# Mutating a minibinder against a folate-pathway pyrophosphokinase

The target is 2-amino-4-hydroxy-6-hydroxymethyldihydropteridine pyrophosphokinase from Spirochaetota.

Target sequence: MSSRGMSIVWLGLGTNIGDRLSHIESAIERLIPVLENISRAGLYETAPRDFLDQADFLNTVVRGETDLSPLELLYVLHEVESKGGRDRAKLPGTPLKGPRTIDIDILLYDNICSTFTGDDGGSLTIPHISMHQRLFVLKPLLDLDSEMKDPTDGVLWRYKASQIGDQRVKLYKR

Starting binder sequence: MEFERIFNRIKQALSFGKSEEQIREAFREALFVFRLRASRRGAPEITDEDFERMLDEALEELSR

Backbone model:
Amino acid sequence: MSSRGMSIVWLGLGTNIGDRLSHIESAIERLIPVLENISRAGLYETAPRDFLDQADFLNTVVRGETDLSPLELLYVLHEVESKGGRDRAKLPGTPLKGPRTIDIDILLYDNICSTFTGDDGGSLTIPHISMHQRLFVLKPLLDLDSEMKDPTDGVLWRYKASQIGDQRVKLYKR
Amino acid sequence: MEFERIFNRIKQALSFGKSEEQIREAFREALFVFRLRASRRGAPEITDEDFERMLDEALEELSR
């Protein structure tokens, strides 16, 4: 339970473009002004799929505490994602709206289960709608707290992770 | 925007080994979010001068 007007949030970070570690570190730096007590899980890499060669994703989870509401936090995360793209777009000949260098998802926000609609019509669902099926989320999440339960049904996230087949997710770096 | 929270977050950044320059840059990038939040809540506008003074005060105190 947050006791100082602070909520505990869990963010999924991922990138598959360029200097992946640098993109994750830069994203966390941009979050320092809005998060306290930041903890980062290990970094996980998803191996390429056999028939569609995409660059390997590097993923992690960040836990922190914030006084921002879910929609205020979402706004900040969108700005962090956009800043990464804008920094790339400063290069000569680069399109202004180039691909994002970082993806950031709100996974959990305290123990709430809700859907929020922003002023721009975008929606935010917490817990993240797909995290229960994604080892690249659940493995780093469980690094930070192996006893966490899904607030929608009270089931341990580690049990849900154990029910997922091989997704080629391996620890890249602590 | 509460000084105590800004102070704690600067302290956190220093513990991560960030320089004062890196900290100032991160907080300046976030200033526009702090302003938007203040506006939505009917709080007074955060001036550049007050914001920079707050950063200066926190960094000075944490350097002692």
């Amino acid at each position: 339970m947050s006791s100082r007007g602070m909520s505990i949030v869990w963010l999924g970070l991922g990138t598959n473009i360029g200097d992946r570690l640098s993109h994750i570190e830069s994203a966390i730096e941009r979050l320092i002004p809005v998060l306290e007590n930041i903890s980062r899980a290990g970094l996980y890499e998803t191996a390429p799929r056999d028939f569609l060669d995409q660059a390997d994703f590097l993923n992690t989870v960040v836990r922190g505490e914030t006084d921002l509401s879910p929609l205020e936090l979402l706004y900040v995360l969108h700005e962090v994602e956009s800043k990464g793209g804008r920094d790339r777009a400063k290069l000569p000949g680069t399109p202004l709206k180039g691909p994002r260098t970082i993806d950031i998802d709100i996974l959990l926000y305290d123990n709430i289960c809700s859907t929020f609609t922003g002023d721009d019509g975008g929606s935010l669902t917490i817990p993240h709608i797909s995290m229960h099926q994604r080892l690249f989320v659940l493995k780093p999440l469980l690094d930070l707290d192996s006893e966490m339960k899904d607030p929608t049904d009270g089931v341990l996230w580690r049990y849900k992770a154990s029910q997922i087949g091989d997704q080629r997710v391996k620890l890249y770096k602590r | 925007m509460e000084f105590e929270r800004i102070f704690n977050r600067i302290k956190q950044a220093l513990s991560f080994g960030k320089s004062e320059e890196q900290i100032r840059e991160a907080f300046r990038e976030a200033l526009f979010v702090f302003r938007l939040r203040a506006s939505r809540r009917g709080a007074p506008e955060i001036t550049d001068e007050d914001f920079e003074r707050m950063l200066d005060e926190a960094l000075e105190e944490l350097s002692r």

All structures and binding effects here are computed rather than measured, so they may be mistaken.

## 1. K18R/R37Q

The K18R/R37Q mutant is expected to bind about as well as the running best, which remains the starting design. In the binder's loop, R18 keeps the salt bridge that lysine makes with target E29. On helix 2, Q37 gives up the salt bridges to target D67 and E72 but still hydrogen-bonds to the D67 backbone, suggesting that the charge here is dispensable.

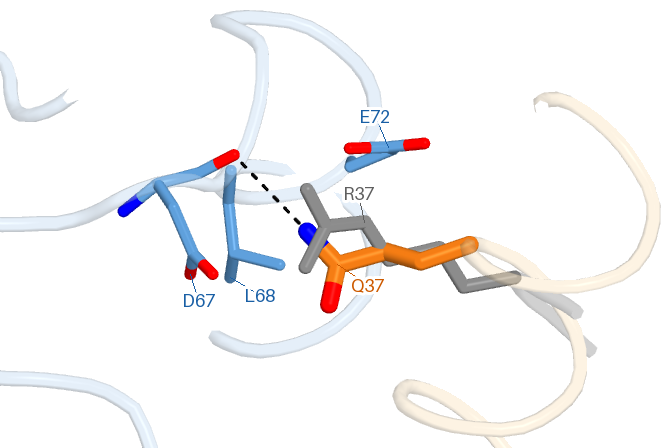
R37Q beside target D67, L68 and E72, with the old side chain in gray, the new one in orange and target residues in blue. Dashes in these pictures mark polar contacts in a single prediction; the text counts only contacts that most of the models share.

## 2. Q12S/L36A

Carrying Q12S/L36A, the binder is predicted to be unchanged in binding, and the running best stays. On helix 1, Q12 hydrogen-bonds to the backbone of target L35, N37 and I38, and the shorter serine still reaches N37 and I38. A36 loses leucine's contact with target Y75. New contacts, including a hydrogen bond from binder Q22 to target E29, may offset the losses.

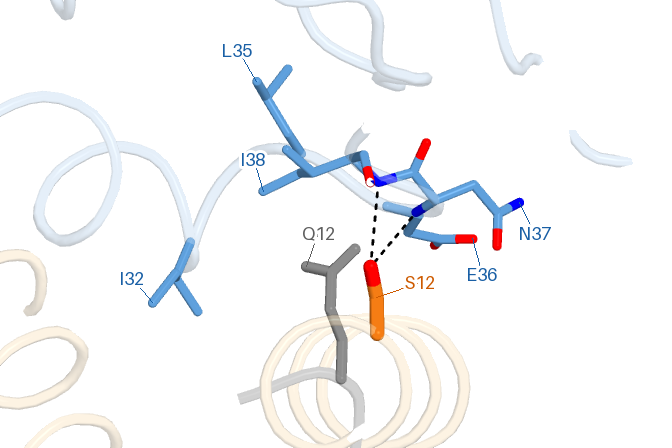
Q12S with target I32, L35, E36, N37 and I38.

## 3. F27L

For F27L, the predicted call is far worse than the running best. F27, on helix 2, rests against target P33, and aromatic rings generally pair well with proline. The leucine mutant cannot be placed reliably on the target, so its contacts are unknown, but hydrophobicity alone appears insufficient here.

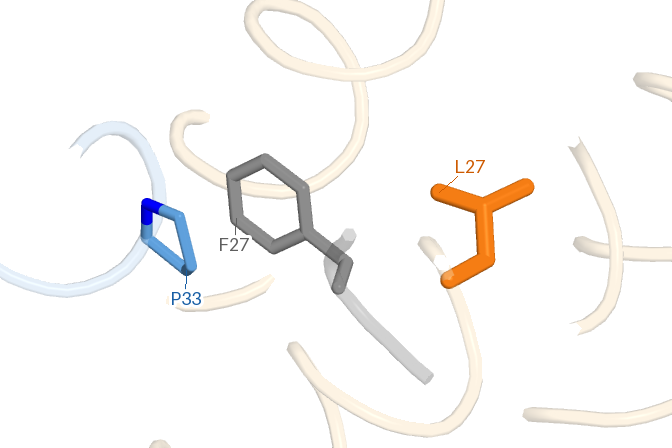
F27L next to target P33.

## 4. E29R

Versus the running best, the E29R mutant is expected to be a much weaker binder. Binder E29, on helix 2, forms a salt bridge with target R30. No dependable bound structure emerges for the mutant, though repulsion between the new arginine and target R30 is a plausible cause.

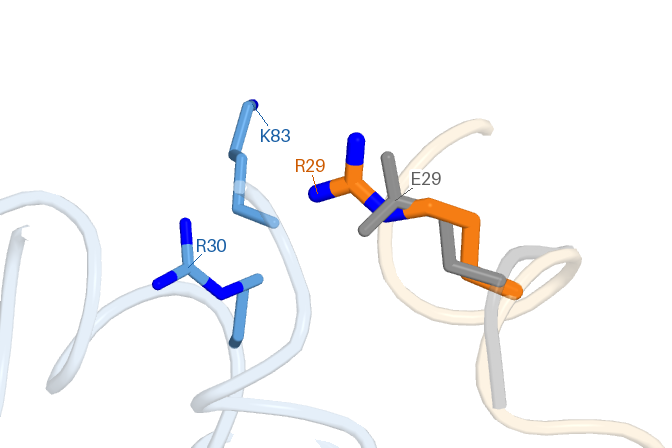
Binder E29R with target R30 and K83.

## 5. K18A

Following K18A, predicted binding is reduced, and the mutation is dropped. Alanine removes the loop's salt bridge to target E29 and makes no lasting contact of its own. Since arginine is tolerated in mutant 1, a long, positively charged side chain seems to be what matters.

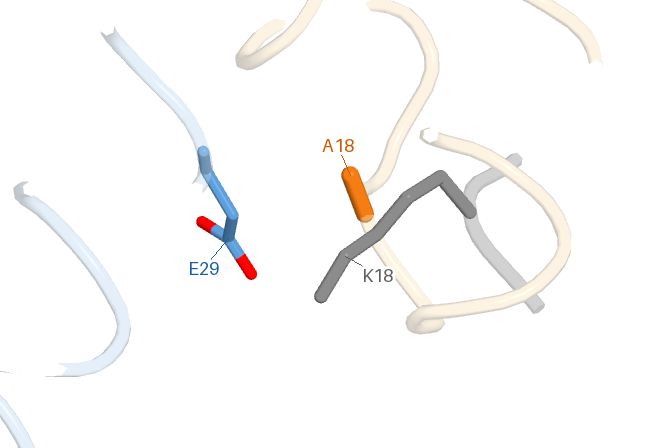
K18A opposite target E29.

## 6. R9I

R9I is worth a look, because it leaves predicted binding where it is. R9, on helix 1, forms salt bridges with target E36 and D67 and hydrogen-bonds to the P33 backbone. Isoleucine instead lies against target I32, P33 and E36, while binder R5 picks up a salt bridge to E36. These changes may balance out, and the running best keeps R9.

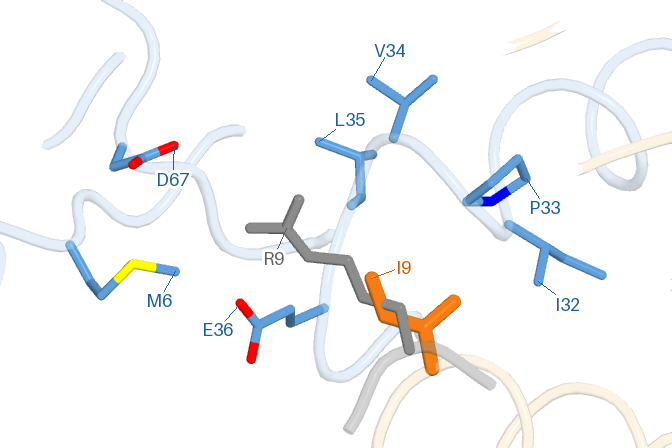
R9I among target M6, I32 through E36, and D67.

## 7. F16L/A26Y

The F16L/A26Y mutant is predicted to bind far more avidly than the running best, and takes its place. On helix 2, A26 touches only target P33, whereas tyrosine also reaches target E29 and R30 and hydrogen-bonds to that glutamate. On helix 1, F16 lies against target I32 and I38, while leucine only grazes I32. Binder F32 and V33 gain contacts with target V76 and L68, respectively. The tyrosine is conspicuous, but this mutant cannot show which mutation earns the gain.

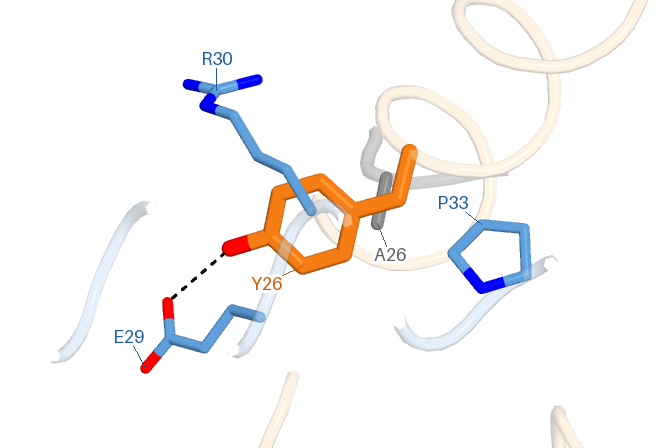
A26Y with target E29, R30 and P33.

## 8. I10V

Carrying I10V, the binder is improved in predicted binding and becomes the running best. Neither side chain at this helix 1 position holds a contact with the target, so the effect is probably indirect. Binder R9 and Q12 gain hydrogen bonds to the backbone of target V34 and I32, respectively. Binder R5 loses contacts with target R4 and M6 and gains a salt bridge to E36. A smaller residue may let the helix settle differently.

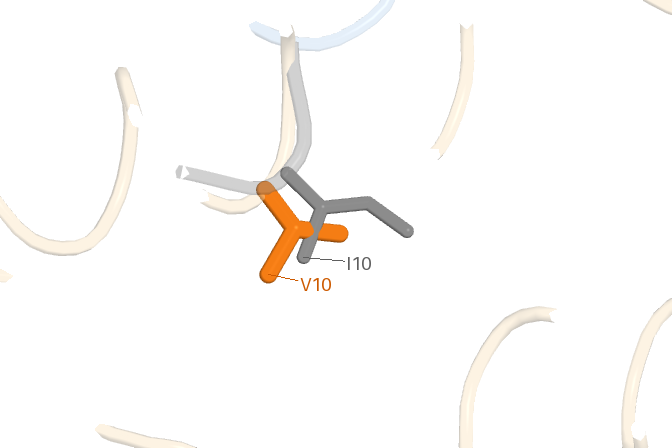
I10V, with no target residue close enough to be drawn.

## 9. I6V

For I6V, the predicted call is no difference, so I6 stays. This is the same trimming one turn earlier on helix 1, again without a stable target contact before or after. This time the rest of the interface shows no change.

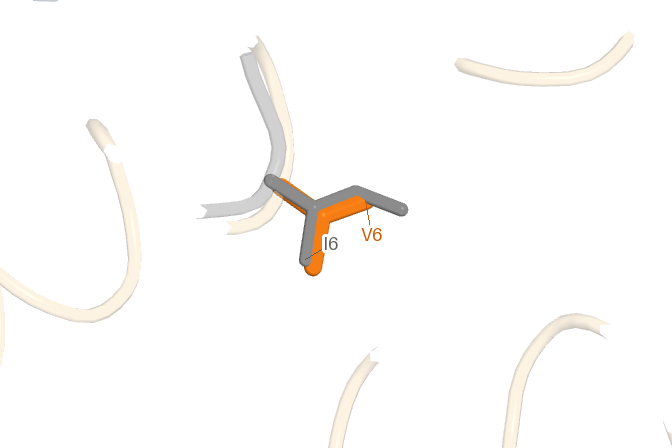
I6V, with no target residue near enough to show.

## 10. V33A

Versus the running best, the V33A mutant is modelled as an equally good binder, and it is not carried forward. Alanine on helix 2 still touches target V76, as valine does, so this nonpolar contact does not seem to need a branched side chain.

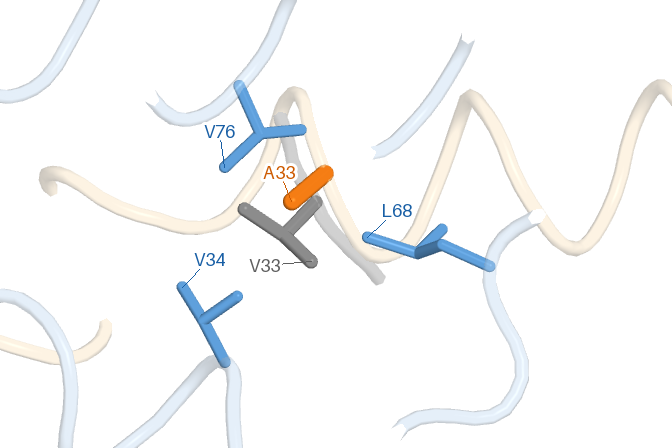
V33A near target V34, L68 and V76.

## 11. F27H

Following F27H, computed binding is sharply reduced. Histidine still meets target P33, but binder R5 loses its salt bridge to target E36, and R9 its hydrogen bond to target V34. Mutant 10 loses these too at no cost, so the contacts explain little. Together with F27L, the result suggests a need for a large, nonpolar ring.

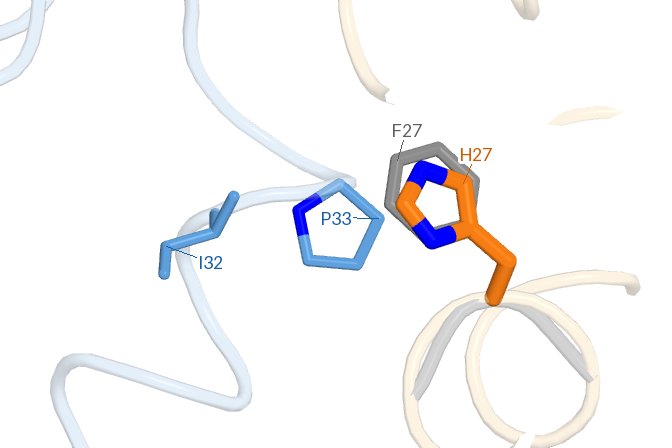
F27H beside target I32 and P33.

## 12. E29Y

E29Y deserves attention, because it is predicted to impair binding severely. Tyrosine lies against target R30 and K83 and hydrogen-bonds to the E79 backbone, but the salt bridge to R30 is gone. Both replacements for binder E29 remove its negative charge and fare badly, so an acid probably suits these basic neighbours best.

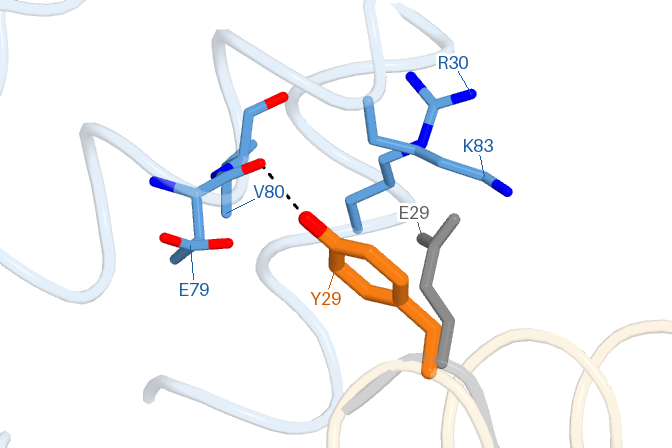
Binder E29Y with target R30, E79, V80 and K83.

## 13. Q12S/Y26A

The Q12S/Y26A mutant is expected to bind far less avidly than the running best. Q12 hydrogen-bonds to the backbone of target I32, L35, N37 and I38, whereas serine now makes no persistent contact. A26 touches target P33 in place of tyrosine's contacts with target E29 and R30. Either loss could be responsible.

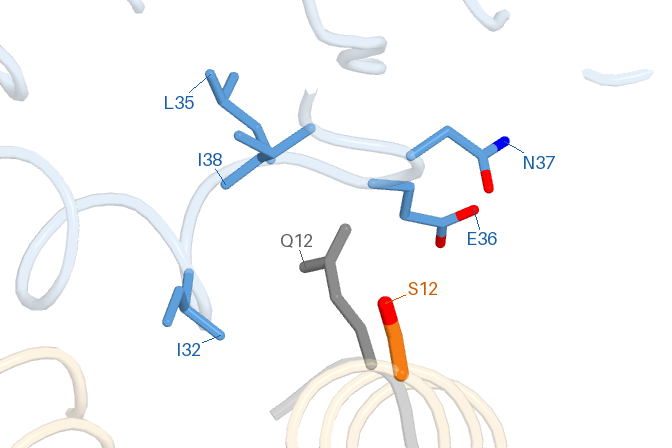
Q12S in the double mutant, with target I32 and L35 through I38.

## 14. Q12S

Carrying Q12S alone, the binder is predicted to be greatly impaired relative to the running best. Serine again loses glutamine's hold on the target backbone, which is enough to account for mutant 13. In mutant 2, on a different background, serine keeps part of that hold and is tolerated. Glutamine's reach may matter more with helix 1 seated as it is now.

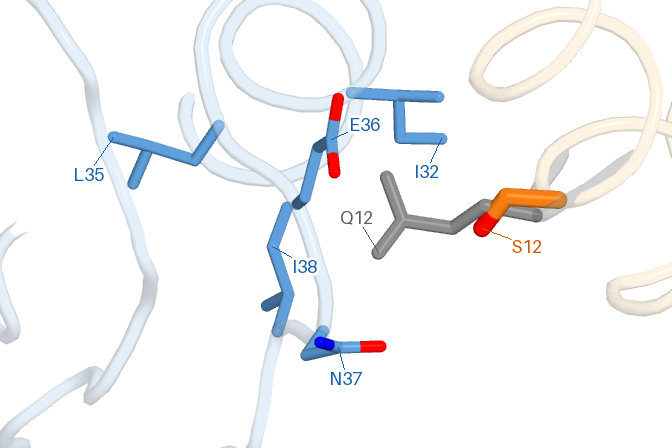
Q12S alone, with target I32 and L35 through I38.

## 15. R9Q/F27N

For R9Q/F27N, the computed call is far worse. Q9 still touches target P33 but loses arginine's backbone hydrogen bonds and its salt bridge to target E36. N27 hardly reaches P33, and binder F34 loses contact with that proline too. The other F27 mutants make F27N the likelier cause, though the effects are not separated.

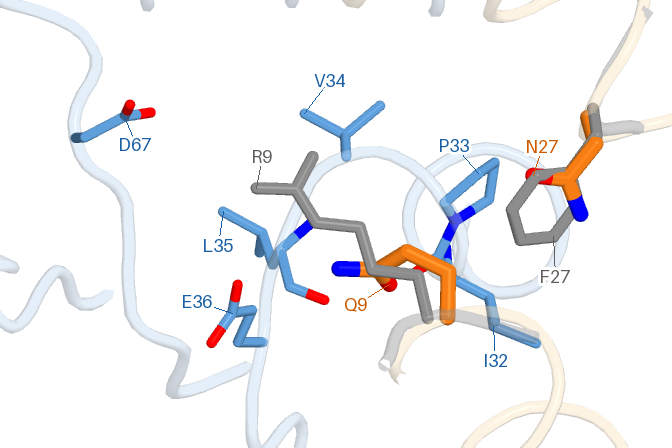
R9Q/F27N with target I32 through E36 and D67.

## 16. Y26A

Versus the running best, the Y26A mutant is predicted to be about as good a binder, and Y26 stays. Alanine touches target P33 and gives up target E29 and R30, including the hydrogen bond, at no evident cost. This hints that F16L contributes to the gain in mutant 7, although its contacts do not show why and I10V has since changed the background.

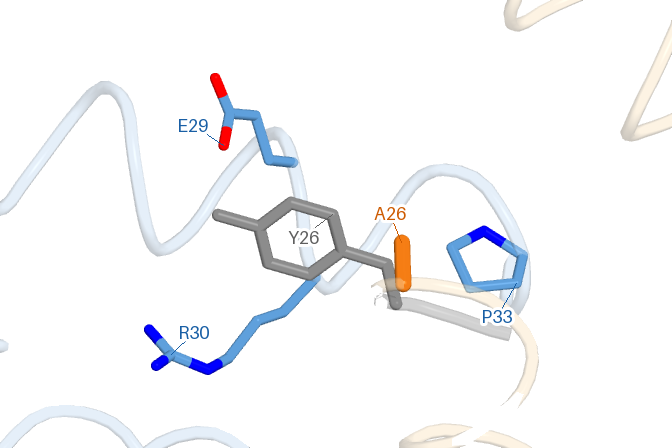
Y26A with target E29, R30 and P33.

## 17. R5M/R41H

Following R5M/R41H, modelled binding is unaltered, and neither mutation is kept. On helix 1, methionine only brushes target E36 and D67, where R5 forms salt bridges. On helix 2, histidine loses the marginal contact of R41 with target M1. The R5 salt bridges seem to add little, perhaps because water competes for these charges.

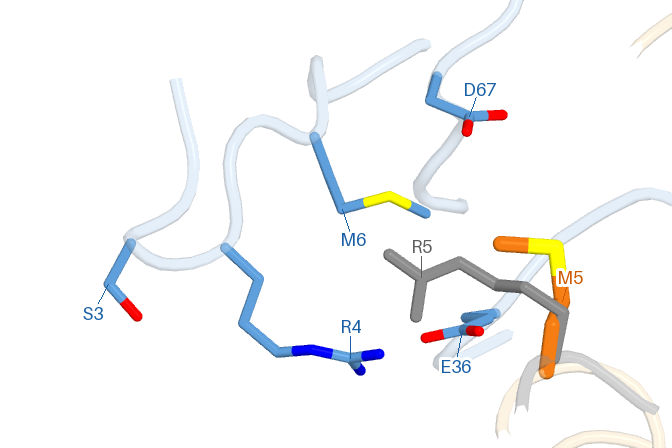
R5M near target S3, R4, M6, E36 and D67.

## 18. Q12E/F32L

Q12E/F32L merits a look, because it is expected to weaken binding greatly. Glutamate lacks the amide that lets glutamine donate hydrogen bonds to backbone carbonyls, and E12 keeps only a faint contact with target I32. On helix 2, L32 retains target Y75 but loses V76 and E79. Binder R9 also loses its backbone hydrogen bonds and its salt bridge to target E36. The result fits the sensitivity of position 12, but F32L may share the cost.

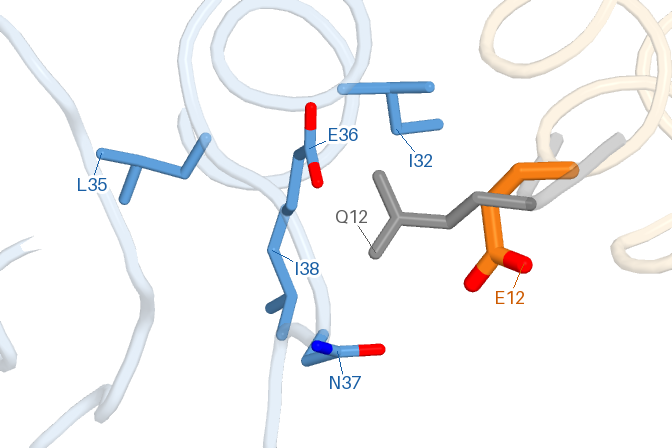
Q12E with target I32 and L35 through I38.

## 19. R37A

The R37A mutant is predicted to bind more avidly than the running best, and replaces it. Alanine gives up the salt bridge to target D67 and only skims D67 and L68. Binder R9 now pairs with D67, and V33 gains contact with target V34, although binder E29 comes close to the like-charged target D87. Glutamine here brings no gain in mutant 1, so the benefit may come from removing bulk rather than charge, though the backgrounds differ.

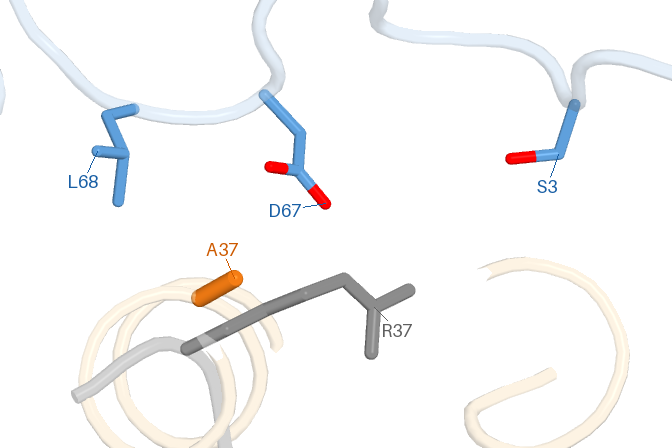
R37A near target S3, D67 and L68.

## The final design

The best design overall carries I10V/F16L/A26Y/R37A. It is predicted to bind far better than the starting design, and its interface is modelled with confidence.

Final binder sequence: MEFERIFNRVKQALSLGKSEEQIREYFREALFVFRLAASRRGAPEITDEDFERMLDEALEELSR

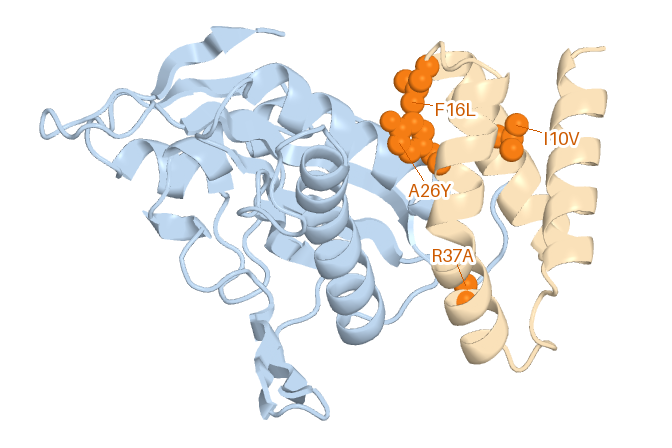
The final complex, with the target in pale blue, the binder in pale orange and side chains that differ from the start as orange spheres.

## What this target wants from a binder

The predictions favor a binder that surrounds target P33 with nonpolar side chains, above all phenylalanine at binder position 27, accompanied by A30 and F34. They favor glutamine at 12, whose long, neutral amide hydrogen-bonds to the target backbone between I32 and I38. Matching charges complete the site: glutamate at binder 29 for target R30, and lysine or probably arginine at binder 18 for target E29.

Smaller residues are favored at binder positions 10 (valine) and 37 (alanine). L16 and Y26 are favored as a pair, although the tyrosine can later be removed without a predicted loss. Binder positions 5, 6, 9, 33, 36 and 41 each tolerate a substitution, so a visible contact is not always a necessary one.

The predictions argue against replacing binder F27 with a smaller or more polar residue, removing the charge at 18 or 29, and shortening Q12 in the improved binder. An acid at position 12 is probably best avoided too.